# Changes to a minibinder against a Methylotenera META domain-containing protein

Target, META domain-containing protein from Methylotenera (possibly a single domain of it): MLTPKTTYLAMLPFLILCACAKPNTAAPVAMQNTLSLTQLTNKTWQVEDINQRGIIDNAHVTLMFGDDNRISGKSGCNNYSGSYTLTGNKLAVIPPMISTRMMCPPALMQLENEYIAILSTAEKVELSAMGALIMTSQNGKTITFMTNDAVKAEVEK

Starting minibinder: GPPFYITFGPYFDLRGRDPKTLEEALRREERAARELGDDFRRQLRESGEYSPEADRIIERGVRRFIEERRRDVAAAAAA

This is the structural model for those sequences.
Amino acid sequence: MLTPKTTYLAMLPFLILCACAKPNTAAPVAMQNTLSLTQLTNKTWQVEDINQRGIIDNAHVTLMFGDDNRISGKSGCNNYSGSYTLTGNKLAVIPPMISTRMMCPPALMQLENEYIAILSTAEKVELSAMGALIMTSQNGKTITFMTNDAVKAEVEK
Amino acid sequence: GPPFYITFGPYFDLRGRDPKTLEEALRREERAARELGDDFRRQLRESGEYSPEADRIIERGVRRFIEERRRDVAAAAAA
């Protein structure tokens, strides 16, 4: 009998620590700490770093957020998809996930396994001033993503 | 044909849940699995990797997941 287990950790991360060393100088309250779904969707987020160790050269690891609560991308040499919720900066990836299982060189398979392990236990995301998306897992590991897609101007009529 | 197989993971933790919560989780997982299978068919079509063989692999994987989860929920409810 297979009893695969997934634990939802709906624990609150206490983490609206955009309060790094920088003073919280410019923004009115309405511009603080709130990550909107529109900042994430319609973009391909490419992994630049996992847990401050970089990634191997020529690895193509990506994440796309859909506005239909779906995520998808490449985890290395495989494709994956799953479901997510986002409330403020609290991200949860909701089981199950589905993926291909092609064999790759060992280093790429190790990267793929590490990426999926962090992604599946994600608990929050933040955007940096440079436009990096920083994902933190429940055990404190991180993934840093970048995108080349320009952010559209927020012009209201 | 495609040189791959389909896998699922991770799953909901069934420990300590009451029967109504288990039934709701099962319905949600079954719907999610079917939707993920359809999304994956679309991804394979977009990448040029779709085939009737890939479709059968996806369908078998989704069906097996659903059957296994139904058994797991039934066992948890009986305990």
């Amino acid at each position: 009998m297979l009893t695969p287990k997934t634990t939802y950790l709906a624990m609150l991360p206490f983490l609206i620590l955009c309060a790094c060393a920088k003073p919280n100088t410019a923004a009115p309250v309405a511009m603080q700490n709130t990550l909107s779904l529109t900042q994430l969707t319609n973009k391909t987020w490419q992994v630049e770093d996992i847990n401050q160790r970089g990634i191997i050269d020529n690895a193509h690891v990506t994440l796309m957020f859909g506005d239909d609560n779906r995520i998808s991308g490449k985890s290395g040499c495989n494709n994956y998809s799953g479901s997510y919720t986002l409330t403020g900066n609290k991200l949860a990836v909701i089981p199950p996930m589905i993926s291909t299982r092609m064999m790759c060189p060992p280093a790429l398979m190790q990267l793929e396994n590490e990426y999926i392990a962090i992604l599946s236990t994600a608990e929050k995301v933040e955007l940096s001033a440079m436009g990096a998306l920083i994902m933190t897992s429940q055990n404190g590991k991180t993934i840093t993503f970048m995108t080349n897609d320009a952010v559209k101007a927020e012009v209201e009529k | 044909g495609p040189p791959f197989y389909i896998t699922f993971g991770p799953y909901f933790d069934l420990r300590g849940r009451d029967p109504k919560t288990l039934e709701e989780a099962l319905r949600r997982e079954e719907r999610a699995a079917r939707e993920l299978g359809d999304d994956f068919r679309r991804q394979l079509r977009e990448s040029g990797e779709y085939s009737p063989e890939a479709d059968r692999i996806i369908e078998r994987g989704v069906r097996r997941f659903i059957e296994e989860r139904r058994r797991d929920v039934a066992a948890a409810a009986a305990a």

All structures and binding outcomes here are computed predictions, and none comes from an experiment.

## Round 1: p.Tyr11Trp/p.Gly37His

The pair ranks worse than the starting design, which remains the parent. In that design, binder loop residue Tyr11 grazes target Thr6 and Pro95, while Gly37, in the binder's first helix, makes no consistent contact. The variant has no reliable pose. Both changes add bulk, but the sparse original contacts do not explain the loss.

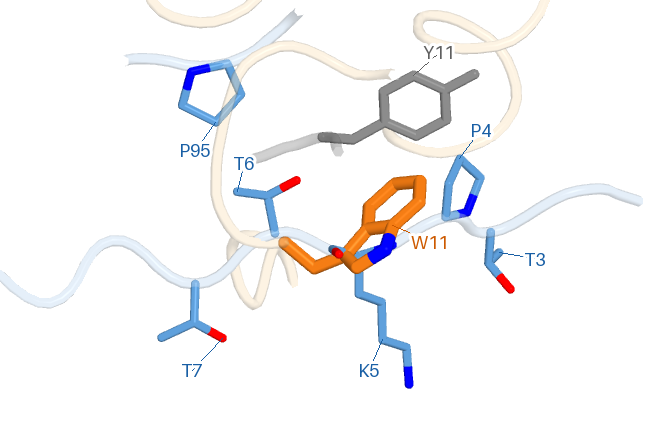
Binder p.Tyr11Trp overlaid on the parent's pose near target Thr6 and Pro95, with the old side chain gray, the new one orange and target residues blue. The close-ups each come from a single predicted structure, whose polar contacts are dashed; the discussion ignores those that don't recur across predictions.

## Round 2: p.Ile6Val/p.Phe40Tyr

These two changes also rank worse and are dropped. Ile6, in the binder's strand, rests against target Ile98, and first-helix Phe40 lies on target Asn79 and Thr100. Valine shortens one hydrophobic contact and tyrosine adds a hydroxyl to the other. Either could disturb the fit, though the variant's placement is too uncertain to tell.

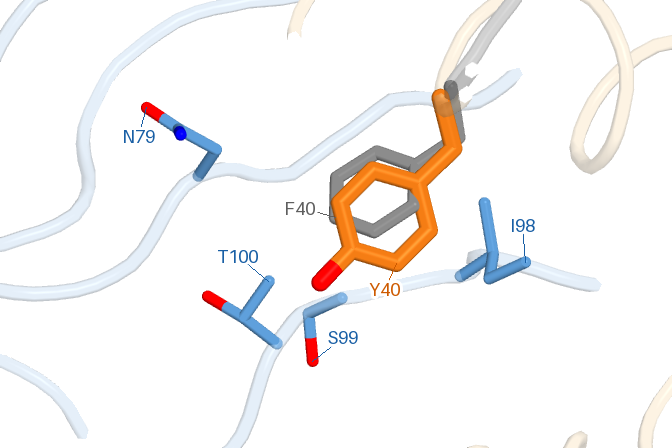
Binder p.Phe40Tyr overlaid on the parent's pose, with target Asn79, Ile98, Ser99 and Thr100.

## Round 3: p.Pro10Lys/p.Leu36Tyr

With both substitutions the design ranks worse, so the parent stands. Binder loop residue Pro10 contacts target Thr6 and Ser120, and first-helix Leu36 sits among target Ser81, Gly82, Pro96 and Ile98. No dependable complex emerges. Lysine may loosen a loop that proline stiffens, or tyrosine may be too large and polar for the leucine's place.

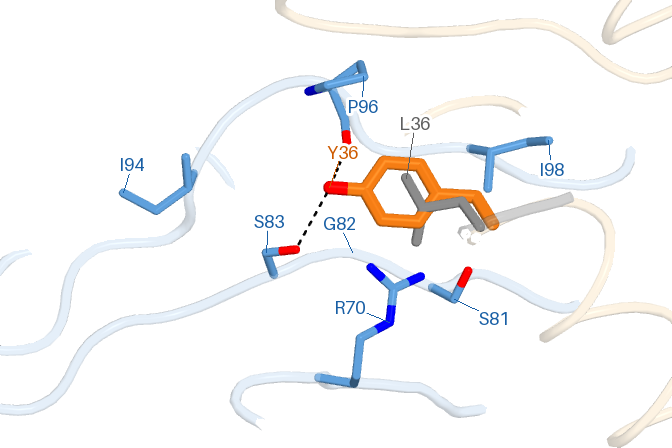
Binder p.Leu36Tyr among target Ser81, Gly82, Pro96 and Ile98.

## Round 4: p.Glu35Ile/p.Asp39Asn/p.Arg69Leu

The triple change ranks worse and is set aside. Binder Glu35 and Asp39, a helical turn apart, both touch target Arg70, with Glu35 forming a salt bridge. Arg69, in the binder's second helix, has no lasting target contact. The variant cannot be placed with confidence. Removing both acids beside the arginine is a plausible cause, but no change is isolated.

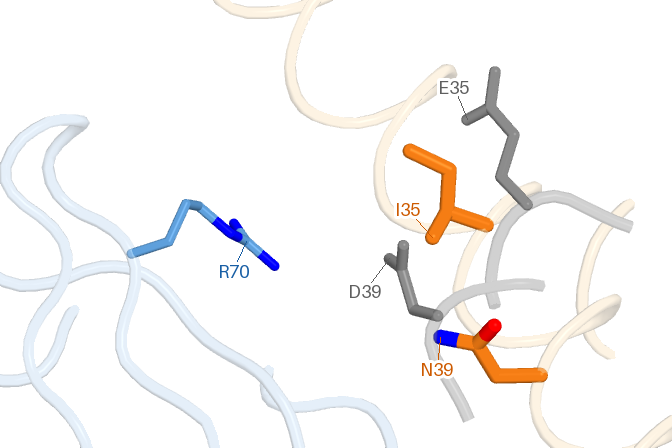
Binder p.Glu35Ile/p.Asp39Asn beside target Arg70.

## Round 5: p.Ser47Asp

This single change ranks better and gives a new parent. Ser47, in the binder's first helix, has no regular contact, whereas Asp47 just reaches target Asn79. Elsewhere, binder Thr7 gains a hydrogen bond to target Ser99, and binder Leu36 gains contact with target Met97. A carboxylate could suit the polar surface around Asn79, although so light a touch does not fully explain the gain.

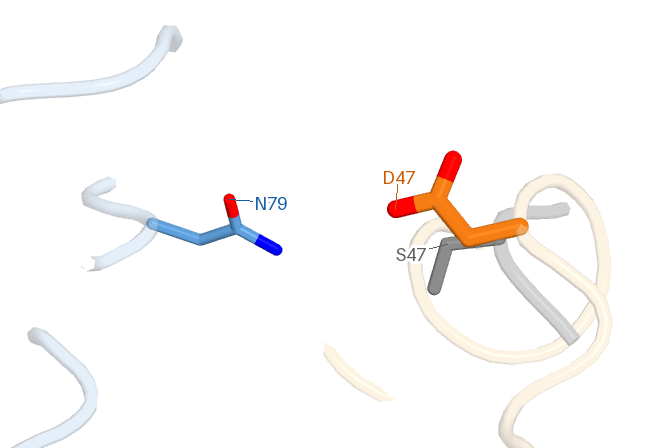
Binder p.Ser47Asp near target Asn79.

## Round 6: p.Thr7Met/p.Asp39Gly

Together these rank far worse, and the Asp47 parent is kept. Binder strand residue Thr7 pairs its backbone with target Ser99, makes a further hydrogen bond to it and leans on target Arg101. Binder Asp39 forms a salt bridge with target Arg70 in this parent. The variant yields no trustworthy pose. Methionine lacks the hydroxyl and strand-favoring branch of threonine, while glycine removes the charge and tends to weaken a helix, so either may be responsible.

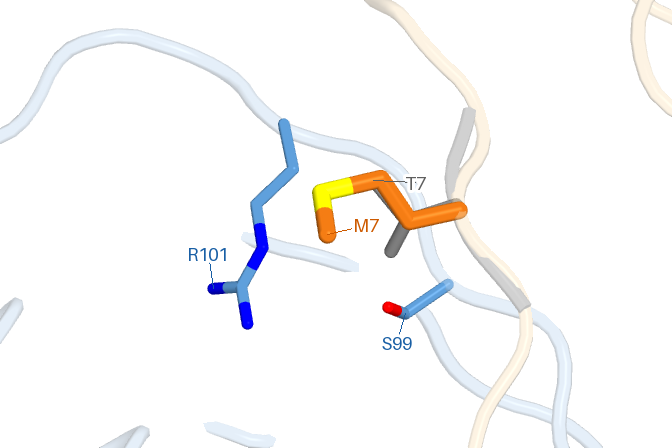
Binder p.Thr7Met overlaid on the parent's pose, with target Ser99 and Arg101.

## Round 7: p.Phe4Ile

On its own, p.Phe4Ile ranks far worse and is not retained. Phe4, in the loop before the binder's strand, lies against target Thr100, and with isoleucine the binding mode becomes uncertain. The inference is that this parent, with its other side chains as they are, depends on the broad aromatic ring.

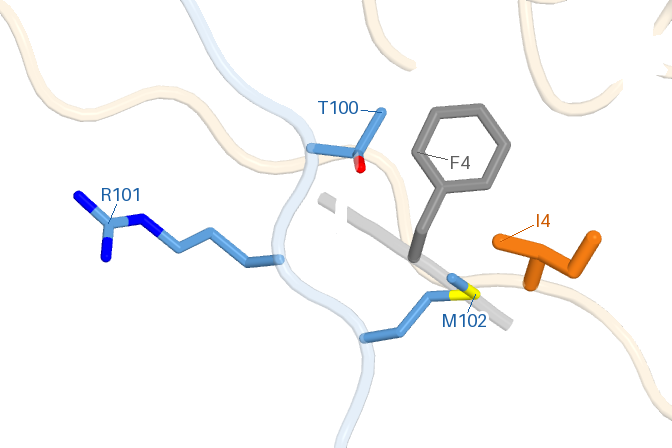
Binder p.Phe4Ile near target Thr100, Arg101 and Met102.

## Round 8: p.Tyr11Met/p.Glu35Asp

The combination ranks far worse, leaving the parent in place. Binder Tyr11 only brushes target Pro95, while binder Glu35 has a salt bridge and a backbone hydrogen bond with target Arg70. The prediction settles on no convincing pose. Aspartate keeps the charge but is shorter and less suited to a helix, which may matter, though methionine's share is unknown.

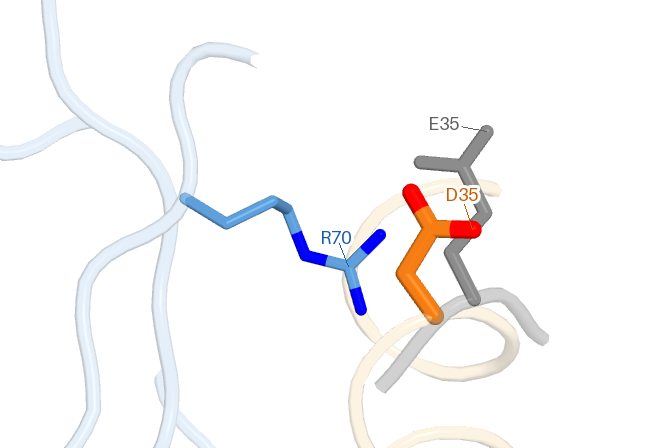
Binder p.Glu35Asp overlaid on the parent's pose beside target Arg70.

## Round 9: p.Ile6Ala/p.Gly37Ser/p.Phe65Trp

This set ranks far worse and is discarded. In the parent, binder Ile6 packs against target Ile98, binder Gly37 skims the same residue, and second-helix Phe65 covers target Pro96. The variant has no well-defined position on the target. Alanine takes away hydrophobic surface while serine and tryptophan add volume, and any of them might spoil the fit around Pro96 and Ile98.

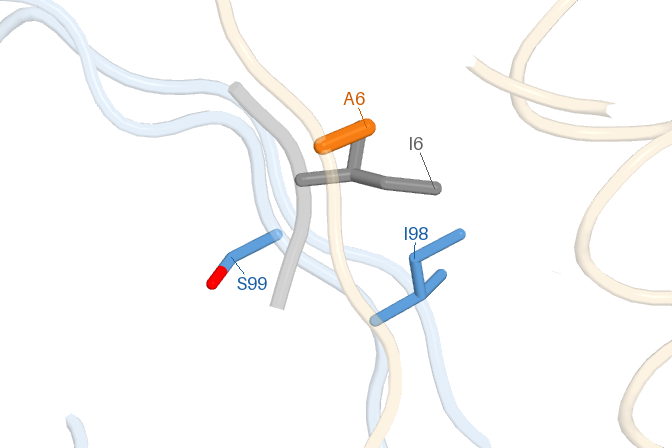
Binder p.Ile6Ala overlaid on the parent's pose, with target Ile98 and Ser99.

## Round 10: p.Phe8Gln/p.Gly9Val

Changing these neighbors at the end of the binder's strand ranks worse, and neither is kept. Gln8 touches target Pro96 and Ile98 as Phe8 does. Val9 preserves glycine's backbone hydrogen bond to target Met97 and adds packing with Met97, Ser99 and Ile116.

The pose shifts, however. Binder Ala32 and Phe65 gain contact with target Ile98, but binder Leu36 leaves target Gly82 and Pro96, and binder Thr7 loses its extra hydrogen bond to target Ser99. A polar amide probably covers this hydrophobic patch less well than a ring, and valine's bulk may displace the strand.

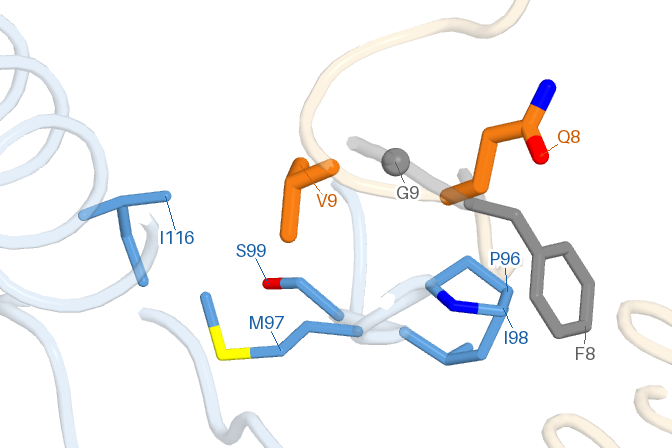
Binder p.Phe8Gln/p.Gly9Val with target Pro96, Met97, Ile98, Ser99 and Ile116.

## Round 11: p.Phe4Ile/p.Ala32Leu/p.Phe40Leu

The three together rank far better, and all pass into the new parent. Binder Ile4 trades phenylalanine's contact with target Thr100 for a backbone hydrogen bond to Arg101 and packing on Met103. In the first helix, Leu32 rests on target Pro96, which alanine hardly reaches. Leu40 keeps phenylalanine's contacts with target Asn79, Tyr80, Ile98 and Thr100, giving up Ser99.

Binder Pro3 now meets target Thr100 and Met102, and binder Asp39 hydrogen-bonds to target Ser81, while the extra Thr7 bond and the Leu36 contact with target Met97 disappear. Because p.Phe4Ile alone ranks far worse on the same parent, the gain needs at least one of the leucines. They may let the helix sit more snugly and the binder's N-terminal loop rearrange.

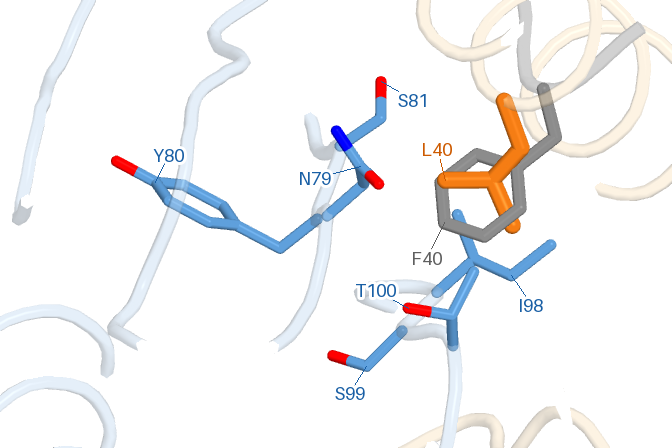
Binder p.Phe40Leu with target Asn79, Tyr80, Ile98 and Thr100.

## Round 12: p.Leu36Glu

Glutamate at binder position 36 ranks far worse, so leucine stays. Leu36 fits against target Ser81, Gly82, Pro96 and Ile98, and its replacement leaves no credible pose. Burying a charge against this uncharged surface is probably costly. Along with the tyrosine in round 3, this suggests a site for a medium-sized nonpolar side chain.

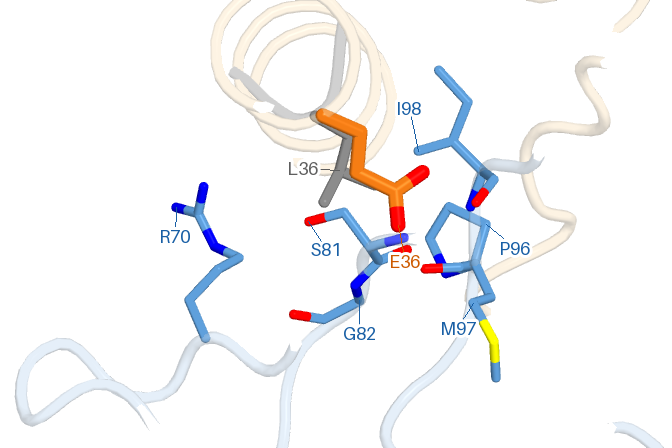
Binder p.Leu36Glu overlaid on the parent's pose, with target Ser81, Gly82, Pro96 and Ile98.

## Round 13: p.Phe8Gly

Removing this side chain ranks far worse, and the parent is unchanged. Binder Phe8 covers target Pro96 and Ile98, whereas Gly8 makes only a glancing contact with Met97. Binder Ile4 loses its backbone bond to target Arg101, and binder Pro3 leaves target Thr100 and Met102. New contacts from binder Ile4 to target Thr100 and binder Glu35 to target Arg70 do not compensate. The ring appears to anchor the strand, consistent with the glutamine result in round 10.

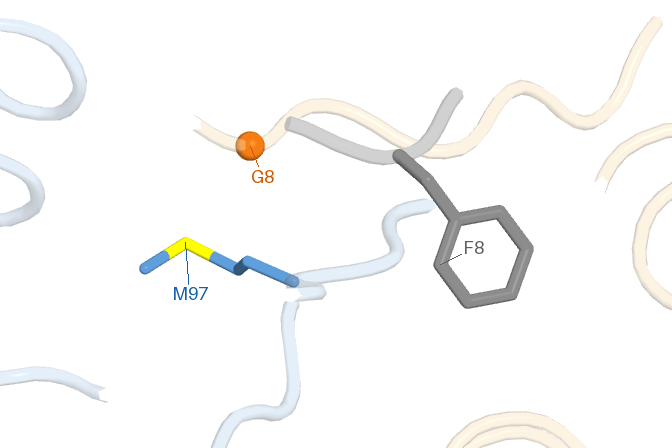
Binder p.Phe8Gly near target Met97, with the parent binder overlaid on the new pose.

## Round 14: p.Tyr5Ser/p.Glu35Lys/p.Glu49Arg

This trio ranks worse and goes no further. Binder loop residue Ser5 keeps tyrosine's backbone bond to target Arg101 but loses the packing. Binder Lys35 replaces a salt bridge with a positive charge beside target Arg70. Binder loop residue Arg49 packs against target Met102, which glutamate only grazes, and hydrogen-bonds to Asn79, but it also approaches the positive Lys74.

The Pro3 contacts and Ile4 backbone bond are lost again, despite some new packing elsewhere. Charge repulsion is a reasonable explanation, though it cannot be separated from the loss of the tyrosine.

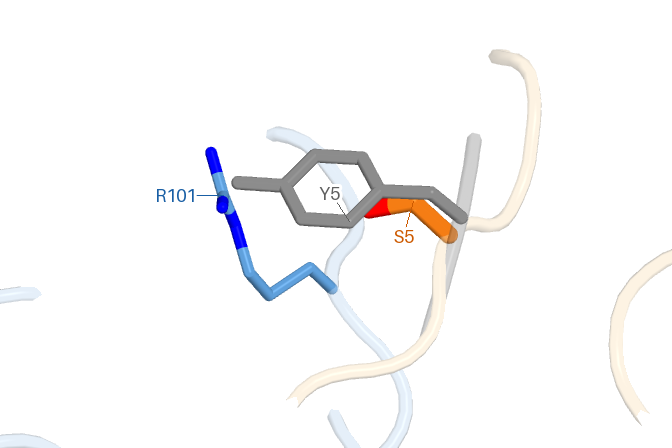
Binder p.Tyr5Ser beside target Arg101.

## Round 15: p.Gln43Tyr

The tyrosine variant ranks far worse and is rejected. Gln43, in the binder's first helix, lies against target Asn79 and hydrogen-bonds both to it and to the backbone of Tyr80. Tyr43 instead packs against and hydrogen-bonds to target Ser72. Glutamine's flexible amide, which can donate and accept hydrogen bonds, seems to fit a spot that the longer, rigid ring cannot use.

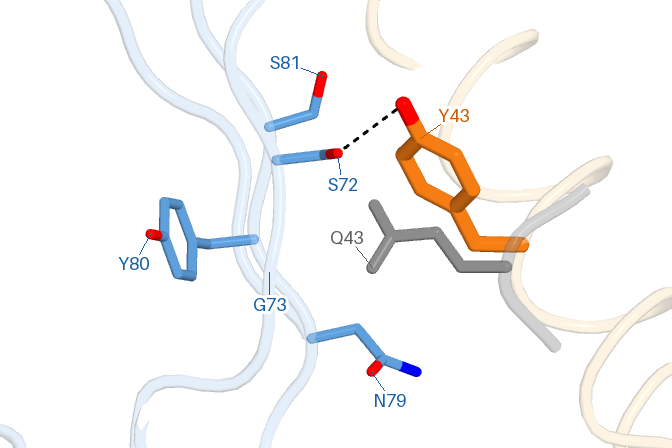
Binder p.Gln43Tyr with target Ser72, Asn79 and Tyr80.

## Round 16: p.Glu35Asp/p.Asp39Glu

Swapping the two acids ranks far worse, and the parent carries on. Binder Glu35 and Asp39 each form a salt bridge with target Arg70, and Asp39 also hydrogen-bonds to target Ser81. The swapped design has no secure pose despite an identical net charge, so side-chain length and placement appear to matter here.

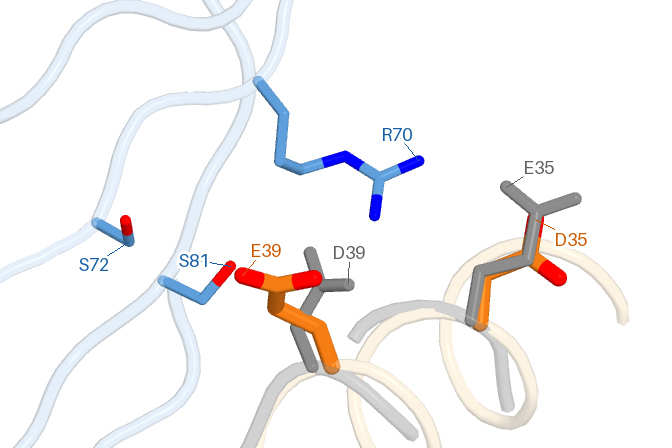
Binder p.Glu35Asp/p.Asp39Glu overlaid on the parent's pose, with target Arg70, Ser72 and Ser81.

## Round 17: p.Phe12Ala/p.Glu35Leu

This pair ranks better and becomes the parent. Binder loop residue Ala12 sits against target Pro95, which the larger phenylalanine scarcely touches. Binder Leu35 exchanges the salt bridge for packing on target Arg70. Binder Leu32 also gains contact with target Ser83, and binder Asp39 packs against target Ser81.

The position 35 salt bridge is thus dispensable in this setting, perhaps because Asp39 still pairs with the arginine, unlike in round 4. A smaller residue 12 may also let the loop approach. Neither change can be credited alone.

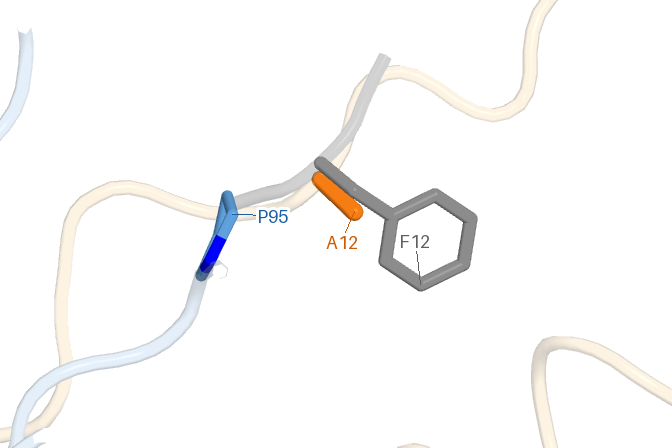
Binder p.Phe12Ala beside target Pro95, with the parent binder overlaid on the new pose.

## Round 18: p.Pro3Ser/p.Asp13Arg/p.Asp39Glu

These changes rank far worse, and none is adopted. Binder Ser3 loses proline's contacts with target Thr100 and Met102, while binder loop position 13 has no consistent contact with either side chain. Binder Glu39 lies on target Gly73 and Asn79, without aspartate's links to Arg70 and Ser81.

The binder moves, separating its Ile6 from target Ile98 and its Leu36 from target Ser81, and bringing its Arg31 near the like-charged target Arg70. As in round 16, glutamate may be too long for position 39, though it is never tested alone.

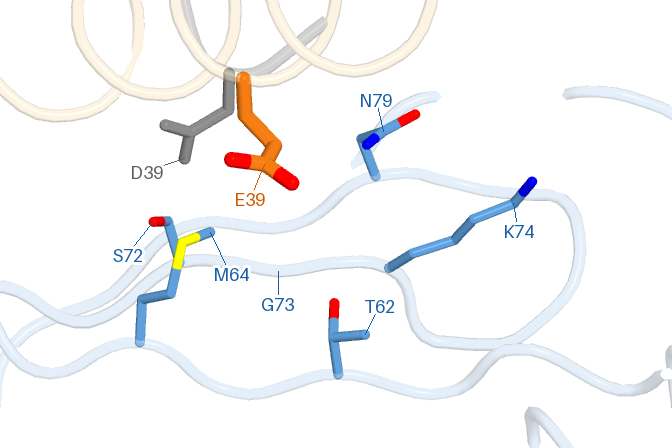
Binder p.Asp39Glu near target Ser72, Gly73, Lys74 and Asn79, with the parent binder overlaid on the new pose.

## Round 19: p.Tyr11Gly/p.Ala77Leu

The two changes rank better and are both kept. Binder Gly11 lightly touches target Pro95 and Pro96, where tyrosine brushes only Pro95. Position 77, in the binder's second helix, makes no steady contact before or after. Binder Tyr5 loses its packing on target Arg101, and binder Leu40 loses target Tyr80. These contacts do not explain the gain. Glycine may ease the loop's turn, which would fit the poorer variants carrying tryptophan or methionine, but none of those changes is isolated.

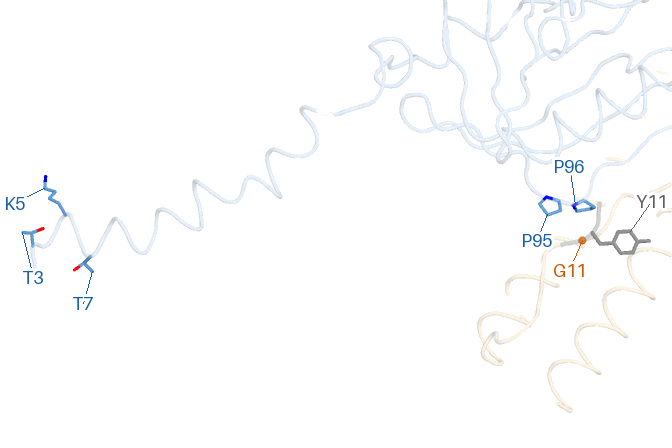
Binder p.Tyr11Gly near target Pro95 and Pro96.

## The resulting design

The round 19 design is the best overall. It ranks far better than the start and has a confidently predicted interface, carrying p.Phe4Ile/p.Tyr11Gly/p.Phe12Ala/p.Ala32Leu/p.Glu35Leu/p.Phe40Leu/p.Ser47Asp/p.Ala77Leu.

Final sequence: GPPIYITFGPGADLRGRDPKTLEEALRREERLARLLGDDLRRQLREDGEYSPEADRIIERGVRRFIEERRRDVAAALAA

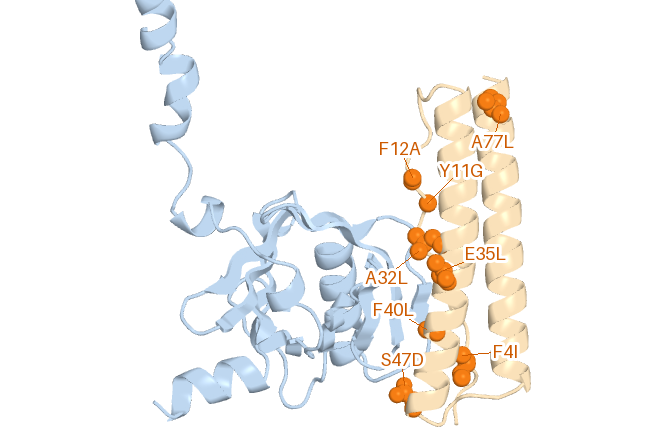
The whole final complex, with the target pale blue, the binder pale orange and side chains that differ from the start as orange spheres.

## What this target wants from a binder

The predictions favor a strand paired along the target's edge, with backbone hydrogen bonds from binder Tyr5, Thr7 and Gly9 to target Arg101, Ser99 and Met97. Around target Pro96 and Ile98 they favor hydrophobic cover from binder Ile6, Phe8 and Phe65, joined by leucines at 32, 36 and 40. Single changes support Phe8 and Leu36 most directly.

The polar side of the interface favors precisely sized partners. Binder Asp39 links target Arg70 and Ser81, with Leu35 lying against the arginine. Binder Gln43 packs on target Asn79 and bonds to the Tyr80 backbone. In the final model, binder Asp47 forms a salt bridge with target Lys74 and a hydrogen bond with Asn79. Small residues at binder positions 11 and 12 accompany improvements near target Pro95, though only alongside other changes.

The predictions argue against a charge at binder position 36, a missing side chain at 8, tyrosine at 43, and isoleucine at 4 without the accompanying helix changes. Less directly, they disfavor replacing Asp39, shrinking Ile6 or adding positive charge near target Arg70 and Lys74, although the final design does tolerate its own Arg42 close to Arg70.